The target is a putative beta-lactamase-inhibitor-like, PepSY-like domain-containing protein from Bacteroidales. Its binding site joins the exposed edge of a β-sheet to a neighboring short helix and loop, presenting backbone groups and a mix of aromatic, aliphatic and charged side chains.

The target sequence is: MKKYSLLFLWVIFNFSICATAAPSVVYQRHLPRKMQVFLDRHFGKYEIEKLEYDAEDGECKVKYSNGIEVEFDDFGSLIEIESDYAPLPKSIIDILPSPAIDFIAKRYSQRPIRKIKYKSGTYKVKLGKSLEIIFDERGNVIEIDD

The starting design, a 78-residue minibinder, is: MKEYIVIPATYKIGKISPEEFAAFVLKHLGEFKGKIEIDFSSKGNMKVSLETLKAVKKLAKKKNNKEMLKFVESLLKQ

Backbone model:
């Protein structure tokens, strides 16, 4: 078997890929408008890796290649944003009430915000691996679990 | 383990390509009765669950979208 045949195939394969490079398909533009506007505003730099929808639960999940996951209900309203390692955008953190942001900054500045969940007028925020804080709609602390 | 079907980036039936398929799914997301799962590839290929294809088939029938129906039925024949 001739080894330069393998190198030749590598060059042709790479050239063909570049010449036919799949467009960065902006699948986001086809999503329902409310979801599209939100995702474009906060996550427009990232590529969608996976989309899941479950009609029974009324949940739509969008996972980005950097590990950020965004979850919406059937009406396109935000339910949850989570990241295992990439920092959440400041524009996402700023959705929290100002007193909640101040509380976190003053007392837990060393812990990255990993999850924000919206439920029934409250915000459940995960900091680092295990710390969870529940804030009311005005940003007052309801509960701290570690 | 879920069954998945790969839709190659070059796969086309009539006017329907993978991009048109994805646009149909995303545009009508709230209208499906079942589960939708689409895994997007960096090479433009698309991996979809069998449940996704069945749900799209049902909706395409309901909307009388013959071209989308043909696309999905072709994939289900594999």

All structures here are computer models, and every effect on binding is predicted from them rather than measured.

The binder's second strand pairs with the target's edge strand, making backbone hydrogen bonds from Glu49 to Ala55 of the target. Its first helix lies across the target's Tyr27, His30, Leu31, Leu51 and Tyr53. Each candidate mutates the incumbent, the best binder so far, and is compared with it.

The first candidate carries A22L, L29N and E37R. Ala22 rests against the target's Tyr27, Leu29 against its Tyr53 and Cys60, and Glu37 forms a salt bridge with its Lys50. The predicted call is that binding is sharply down. No reliable arrangement of the complex emerges. An amide in a nonpolar patch and a positive charge facing lysine are both plausible liabilities.

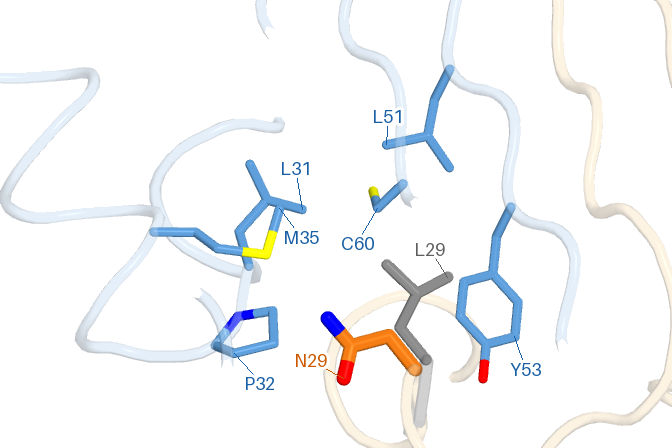
L29N, overlaid on the earlier pose, with the old side chain gray, the new one orange, and target residues including Leu51, Tyr53 and Cys60 blue. Throughout, dashed lines are the polar contacts of just the one model drawn; the discussion ignores those that don't recur across predictions.

Next come A22M, G30P and S41A. Ala22 meets the target's Tyr27, Gly30 grazes its Tyr53, and Ser41 has no steady partner. This binder is predicted to be a much weaker hit. Met22 still reaches Tyr27, but the binder's Leu26 loses both that ring and the target's Leu51. New polar contacts from the binder's Glu19 and Asp39 apparently cannot replace the lost nonpolar burial.

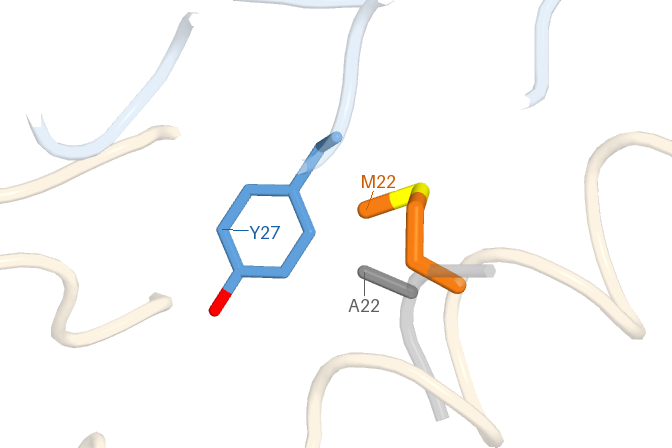
A22M beside the target's Tyr27.

A22I, K27S and K66P alter the contact with the target's Tyr27, a residue whose backbone bonds to the target's His30, and a position away from the interface. The modelled interface is about as stable as before. Ile22 keeps the ring contact, Ser27 only brushes His30, and the binder's Leu29 leaves the target's Cys60. Position 22 can evidently hold more than a methyl group.

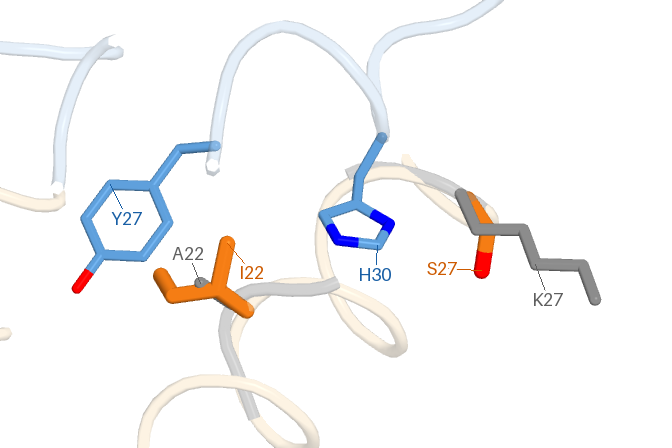
A22I and K27S with the target's Tyr27 and His30.

Another candidate combines I5V, K27S and S42K. Of the old residues, only Lys27 steadily engages the target, through its backbone bond to His30. Here the predicted call is that binding is up, and all three mutations enter the incumbent. Ser27 keeps that bond, which needs no particular side chain. Lys42 comes lightly against the target's Glu47, and the binder's Glu19 gains the target's Val26, while Leu29 gives up Cys60. A positive charge near glutamate may help, but no single mutation can be credited.

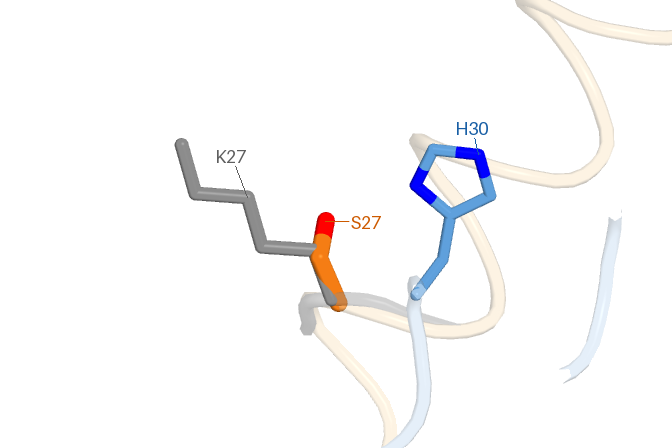
K27S beside the target's His30.

Y4F, G30P and E37D follow. Tyr4 has no lasting target contact, Gly30 skims the target's Tyr53, and Glu37 pairs with its Lys50. The predicted interface is far less stable, and the model cannot place the binder with confidence. Aspartate keeps the charge but is one methylene shorter, so it may reach the lysine poorly.

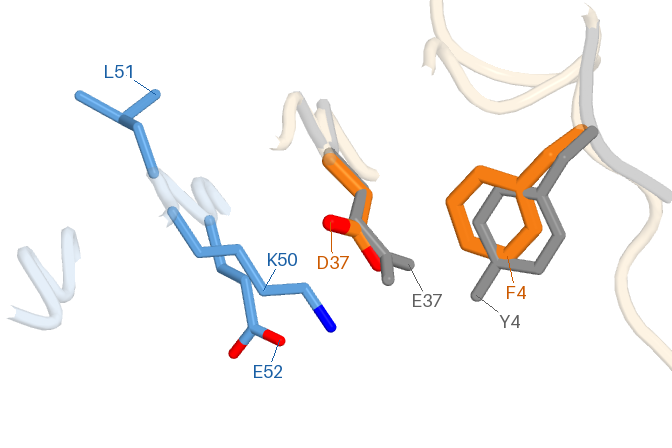
E37D and Y4F, overlaid on the earlier pose, with the target's Lys50, Leu51 and Glu52.

E19R, A23Y and L26F all fall on the first helix. Glu19 touches the target's Val26 and forms a salt bridge with its Arg29, Ala23 meets its His30, and Leu26 nestles among its Tyr27, His30, Leu31 and Leu51. The computed interface is less stable. The binder shifts: Phe26 retains Leu51 but now meets the target's Leu7, Tyr23 and Arg19 make only glancing contacts, and the backbone bond to His30 disappears. Two added rings may be too bulky for the helix's original seat.

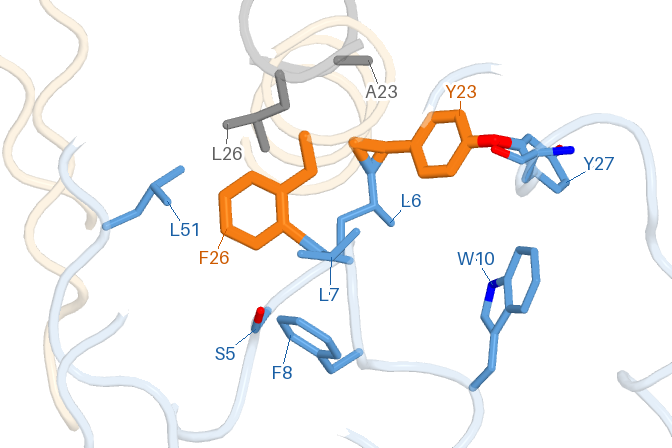
L26F and A23Y with target residues including Leu7, Trp10, Tyr27 and Leu51.

S27R, F32H and E37M replace the serine bonded to the target's His30, a phenylalanine grazing its Tyr53 and Ala55, and the glutamate paired with its Lys50. The prediction is that binding is down. Arg27 and His32 behave like their predecessors, while the binder's Leu29 trades the target's Leu51 for Cys60. Met37 lies along the target's Lys50 and Glu52. It removes a like-charge encounter with Glu52 but also the salt bridge, which may be worth more.

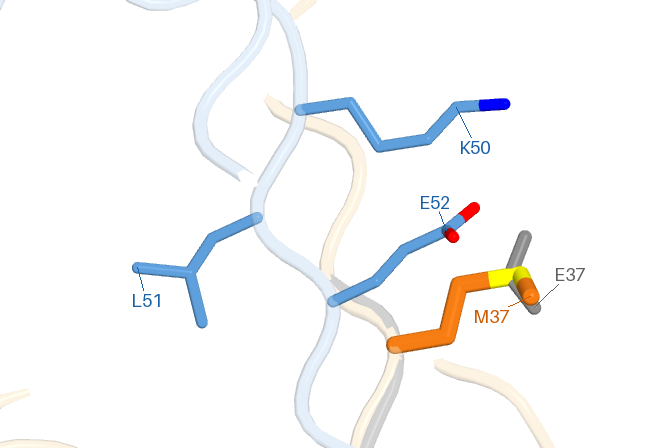
E37M with the target's Lys50, Leu51 and Glu52.

L26F appears again, with L29S and K42L. Leu26 fills its nonpolar niche, and Lys42 brushes the target's Glu47. Leu29 covers the target's Pro32, Leu51 and Tyr53, with a backbone hydrogen bond to that tyrosine. The result is a weaker predicted hit. Phe26 loses the target's Tyr27 and Leu51 and reaches Tyr53, the binder's bond to His30 breaks, and Leu42 has no regular partner. Ser29 hydrogen-bonds to Tyr53 but probably cannot bury the surface that leucine does.

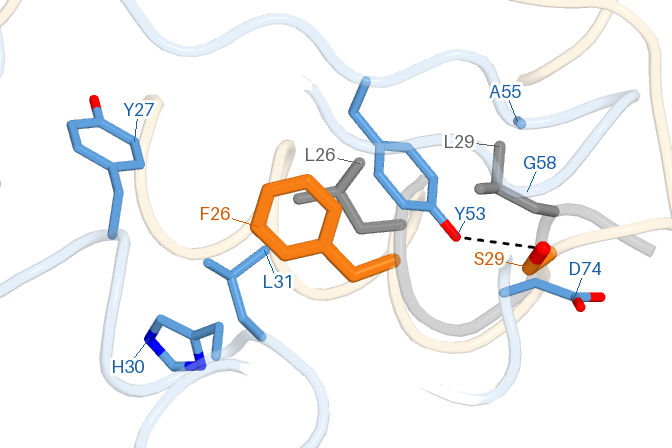
L26F and L29S, with the old binder overlaid on the new pose, near the target's Tyr27, His30, Leu31 and Tyr53.

F32M, K35Q and K42L change the light contact with the target's Tyr53 and Ala55, a lysine resting on its Asp54, and the lysine near its Glu47. The modelled interface is roughly as stable as the incumbent's. Met32 and Gln35 preserve the old contacts, and Leu42 makes no steady ones. Neither positive charge seems essential, which also points to the helix mutations as the previous candidate's weakness.

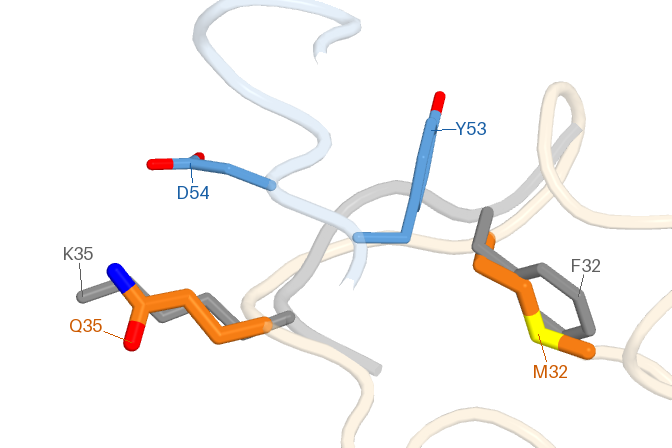
K35Q and F32M with the target's Tyr53 and Asp54.

The next set is A23V, L29E and F40W. Ala23 meets the target's His30, and Leu29 covers its Pro32, Leu51 and Tyr53. Phe40 sits among the target's Tyr27, Ile48, Glu49 and Lys50, bonding to the Glu49 backbone. The computed call is that binding is far down, with no trustworthy placement. Burying a carboxylate at position 29 would be costly, and the larger ring may crowd its neighbors.

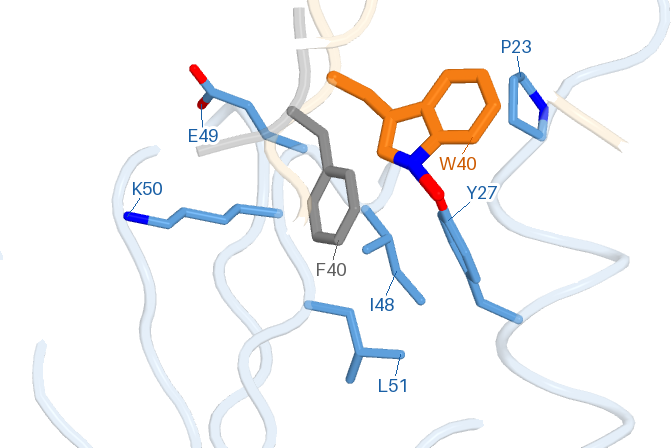
F40W with target residues including Tyr27, Ile48, Glu49 and Lys50.

A22L, L26Y and E37Q alter two helix residues that touch the target's Tyr27, along with the partner of its Lys50. This is predicted to be a far weaker hit, and its position on the target is uncertain. Tyrosine brings bulk and a hydroxyl to the leucine's niche, while glutamine cannot form a salt bridge. Either could contribute.

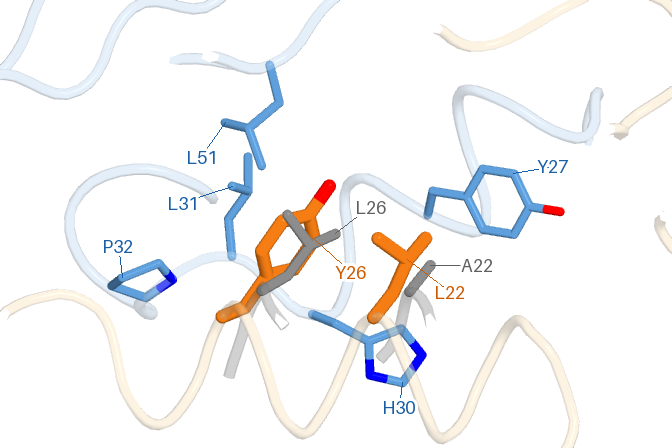
L26Y and A22L with the target's Tyr27, His30, Leu31, Pro32 and Leu51.

L26Y is then joined by F32W and F40L. Leu26 and Phe40 both contact the target's Tyr27, while Phe32 lies loosely by its Tyr53 and Ala55. The interface is predicted to be much less stable, and no dependable complex forms in the model. Enlarging one partner of Tyr27 while shrinking another may spoil the fit around that ring.

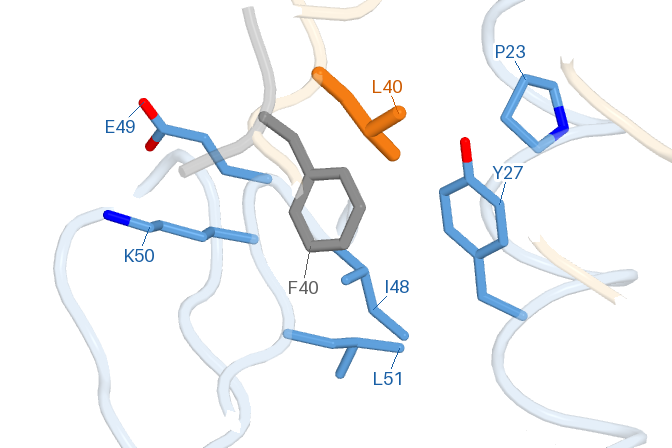
F40L with target residues including Tyr27, Ile48 and Leu51.

L26P, I38N and K42L affect the leucine in the niche, a strand residue whose backbone bonds to the target's Leu51, and the lysine by its Glu47. The prediction has binding steeply down, again without a credible placement. Since K42L is tolerated in another candidate, the other two are likelier causes. Proline can disrupt the middle of a helix, and asparagine favors a strand less than isoleucine does.

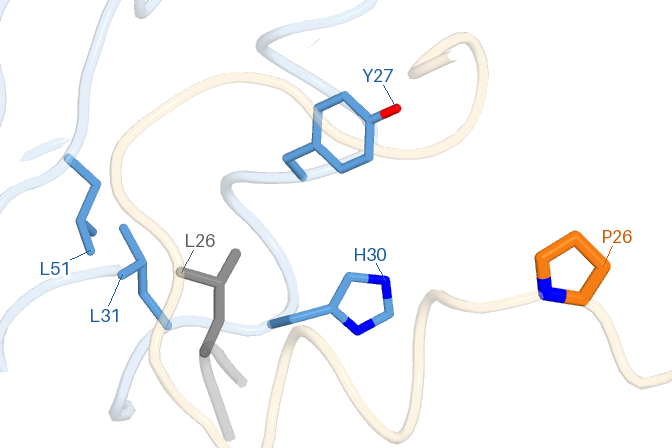
L26P, overlaid on the earlier pose, with the target's Tyr27, His30, Leu31 and Leu51.

G30P, F32I and K43D act on less engaged positions. Gly30 and Phe32 only graze the target around Tyr53, and Lys43 has no steady partner. This binder is a stronger predicted hit and becomes the incumbent. Pro30 now rests on the target's Pro32 and Ile32 on its Tyr53, while Asp43 stays clear. Firmer nonpolar contact at the helix end is a reasonable explanation. G30P also occurs in two much weaker candidates, however, so the gain belongs to the combination.

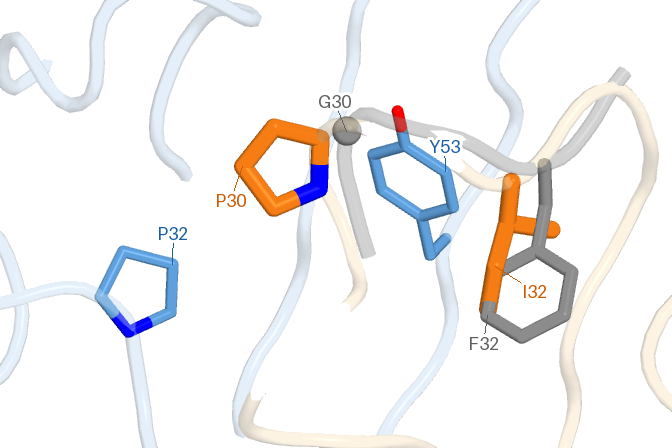
F32I and G30P with the target's Pro32 and Tyr53.

E19F, F40Q and K42D follow. Glu19 now brushes the target's Tyr27, Phe40 lies between that ring and the edge strand, and Lys42 is near the target's Glu47. The computed interface is far less stable, with the binder's position unresolved. Glutamine would forfeit aromatic packing, and aspartate would put a negative charge near Glu47.

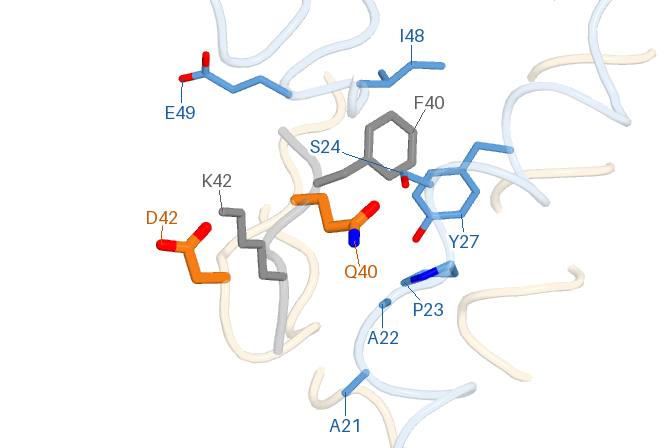
F40Q and K42D with target residues including Tyr27, Ile48 and Glu49.

E19M, L26I and F40Y change three residues around the target's Tyr27, one loosely touching it and two firmly seated. The predicted call is that binding is greatly down, and no convincing complex is found. Two of these mutations look conservative, but isoleucine branches closer to the backbone than leucine, and tyrosine adds a hydroxyl. Snug sites may accept neither.

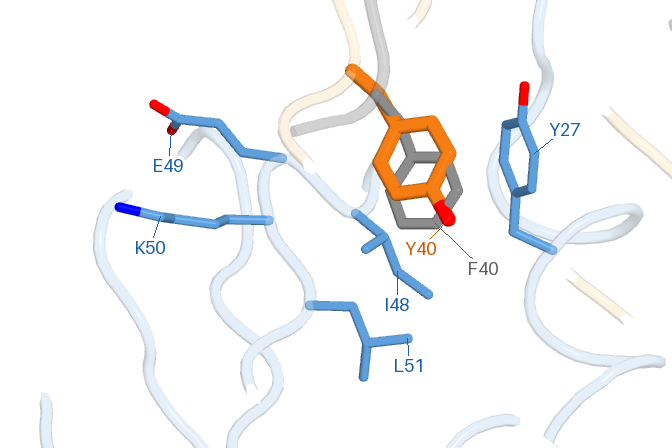
F40Y with target residues including Tyr27, Ile48 and Leu51.

Another candidate bears L29M, K35E and I38A. Leu29 covers the target's Pro32, Leu51 and Tyr53, Lys35 rests on its Asp54, and Ile38 bonds to its Leu51 backbone. The model makes it a much weaker hit. Met29 keeps Tyr53 but strays toward the target's Asp74, and the binder's Leu26 loses the target's Tyr27, His30 and Leu31. Ala38 retains the backbone bond, while Glu35 sets like charge beside Asp54. The displaced helix and that repulsion probably outweigh several contacts gained elsewhere.

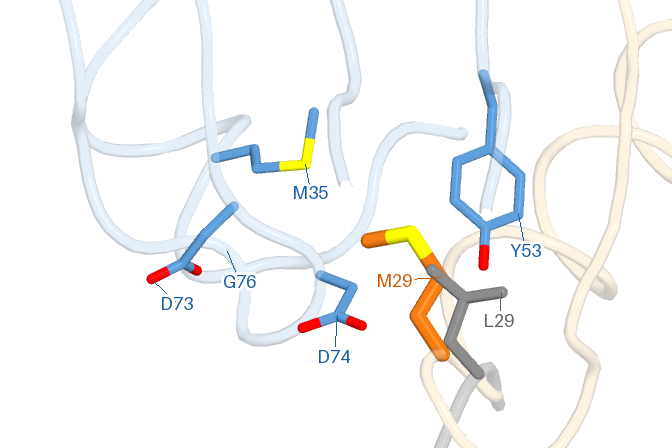
L29M, with the old binder overlaid on the new pose, near target residues including Tyr53 and Asp74.

A23N, I36Y and F40W replace the alanine against the target's His30, an isoleucine that both touches and backbone-bonds to its Tyr53, and the phenylalanine beside its Tyr27 and Ile48. The predicted interface is far less stable. Each new residue adds contacts: Asn23 bonds to the His30 backbone, Tyr36 reaches the target's Leu51, and Trp40 extends to its Pro23, Ser24 and Leu51. Yet the binder shifts, pulling its Leu26 off Tyr27 and His30 and breaking Ser27's backbone bond. The larger side chains seem to gain their contacts at the helix's expense.

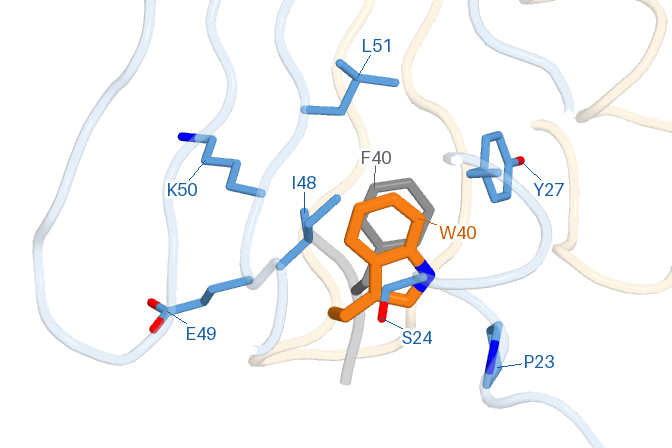
F40W with target residues including Pro23, Ser24, Tyr27, Ile48 and Leu51.

The best design overall carries I5V, K27S, G30P, F32I, S42K and K43D. It is predicted to bind far better than the start, with a confidently modelled interface.

Its sequence is: MKEYVVIPATYKIGKISPEEFAAFVLSHLPEIKGKIEIDFSKDGNMKVSLETLKAVKKLAKKKNNKEMLKFVESLLKQ

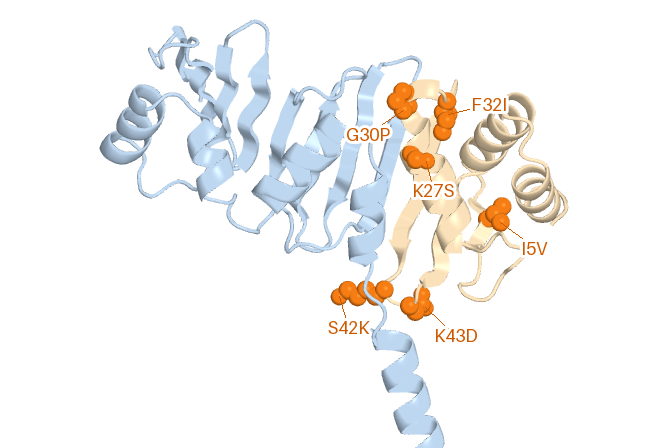
The final complex, with the target pale blue, the binder pale orange and the side chains that differ from the start shown as orange spheres.

For this target, the predictions favor a binder strand paired along the sheet edge through Gly34, Ile36, Ile38 and Phe40, with the isoleucines retained and Glu37 and Asp39 facing the target's Lys50. They favor three nonpolar anchors: Leu26 among the target's Tyr27, His30, Leu31 and Leu51, Leu29 over its Pro32, Leu51 and Tyr53, and Phe40 beside its Tyr27 and Ile48. Every candidate that replaces an anchor or Glu37 fares worse, although always with other mutations present.

There is more freedom at the rim, where Ser27 keeps the backbone bond to the target's His30, and Pro30 with Ile32 adds nonpolar contact at its Pro32 and Tyr53. The predictions discourage larger, polar or differently shaped anchors, anything bulkier than alanine at binder position 23, and like charges facing the target's Lys50 or Asp54. Above all, they disfavor extra contacts that unseat the helix from the target's Tyr27 and His30.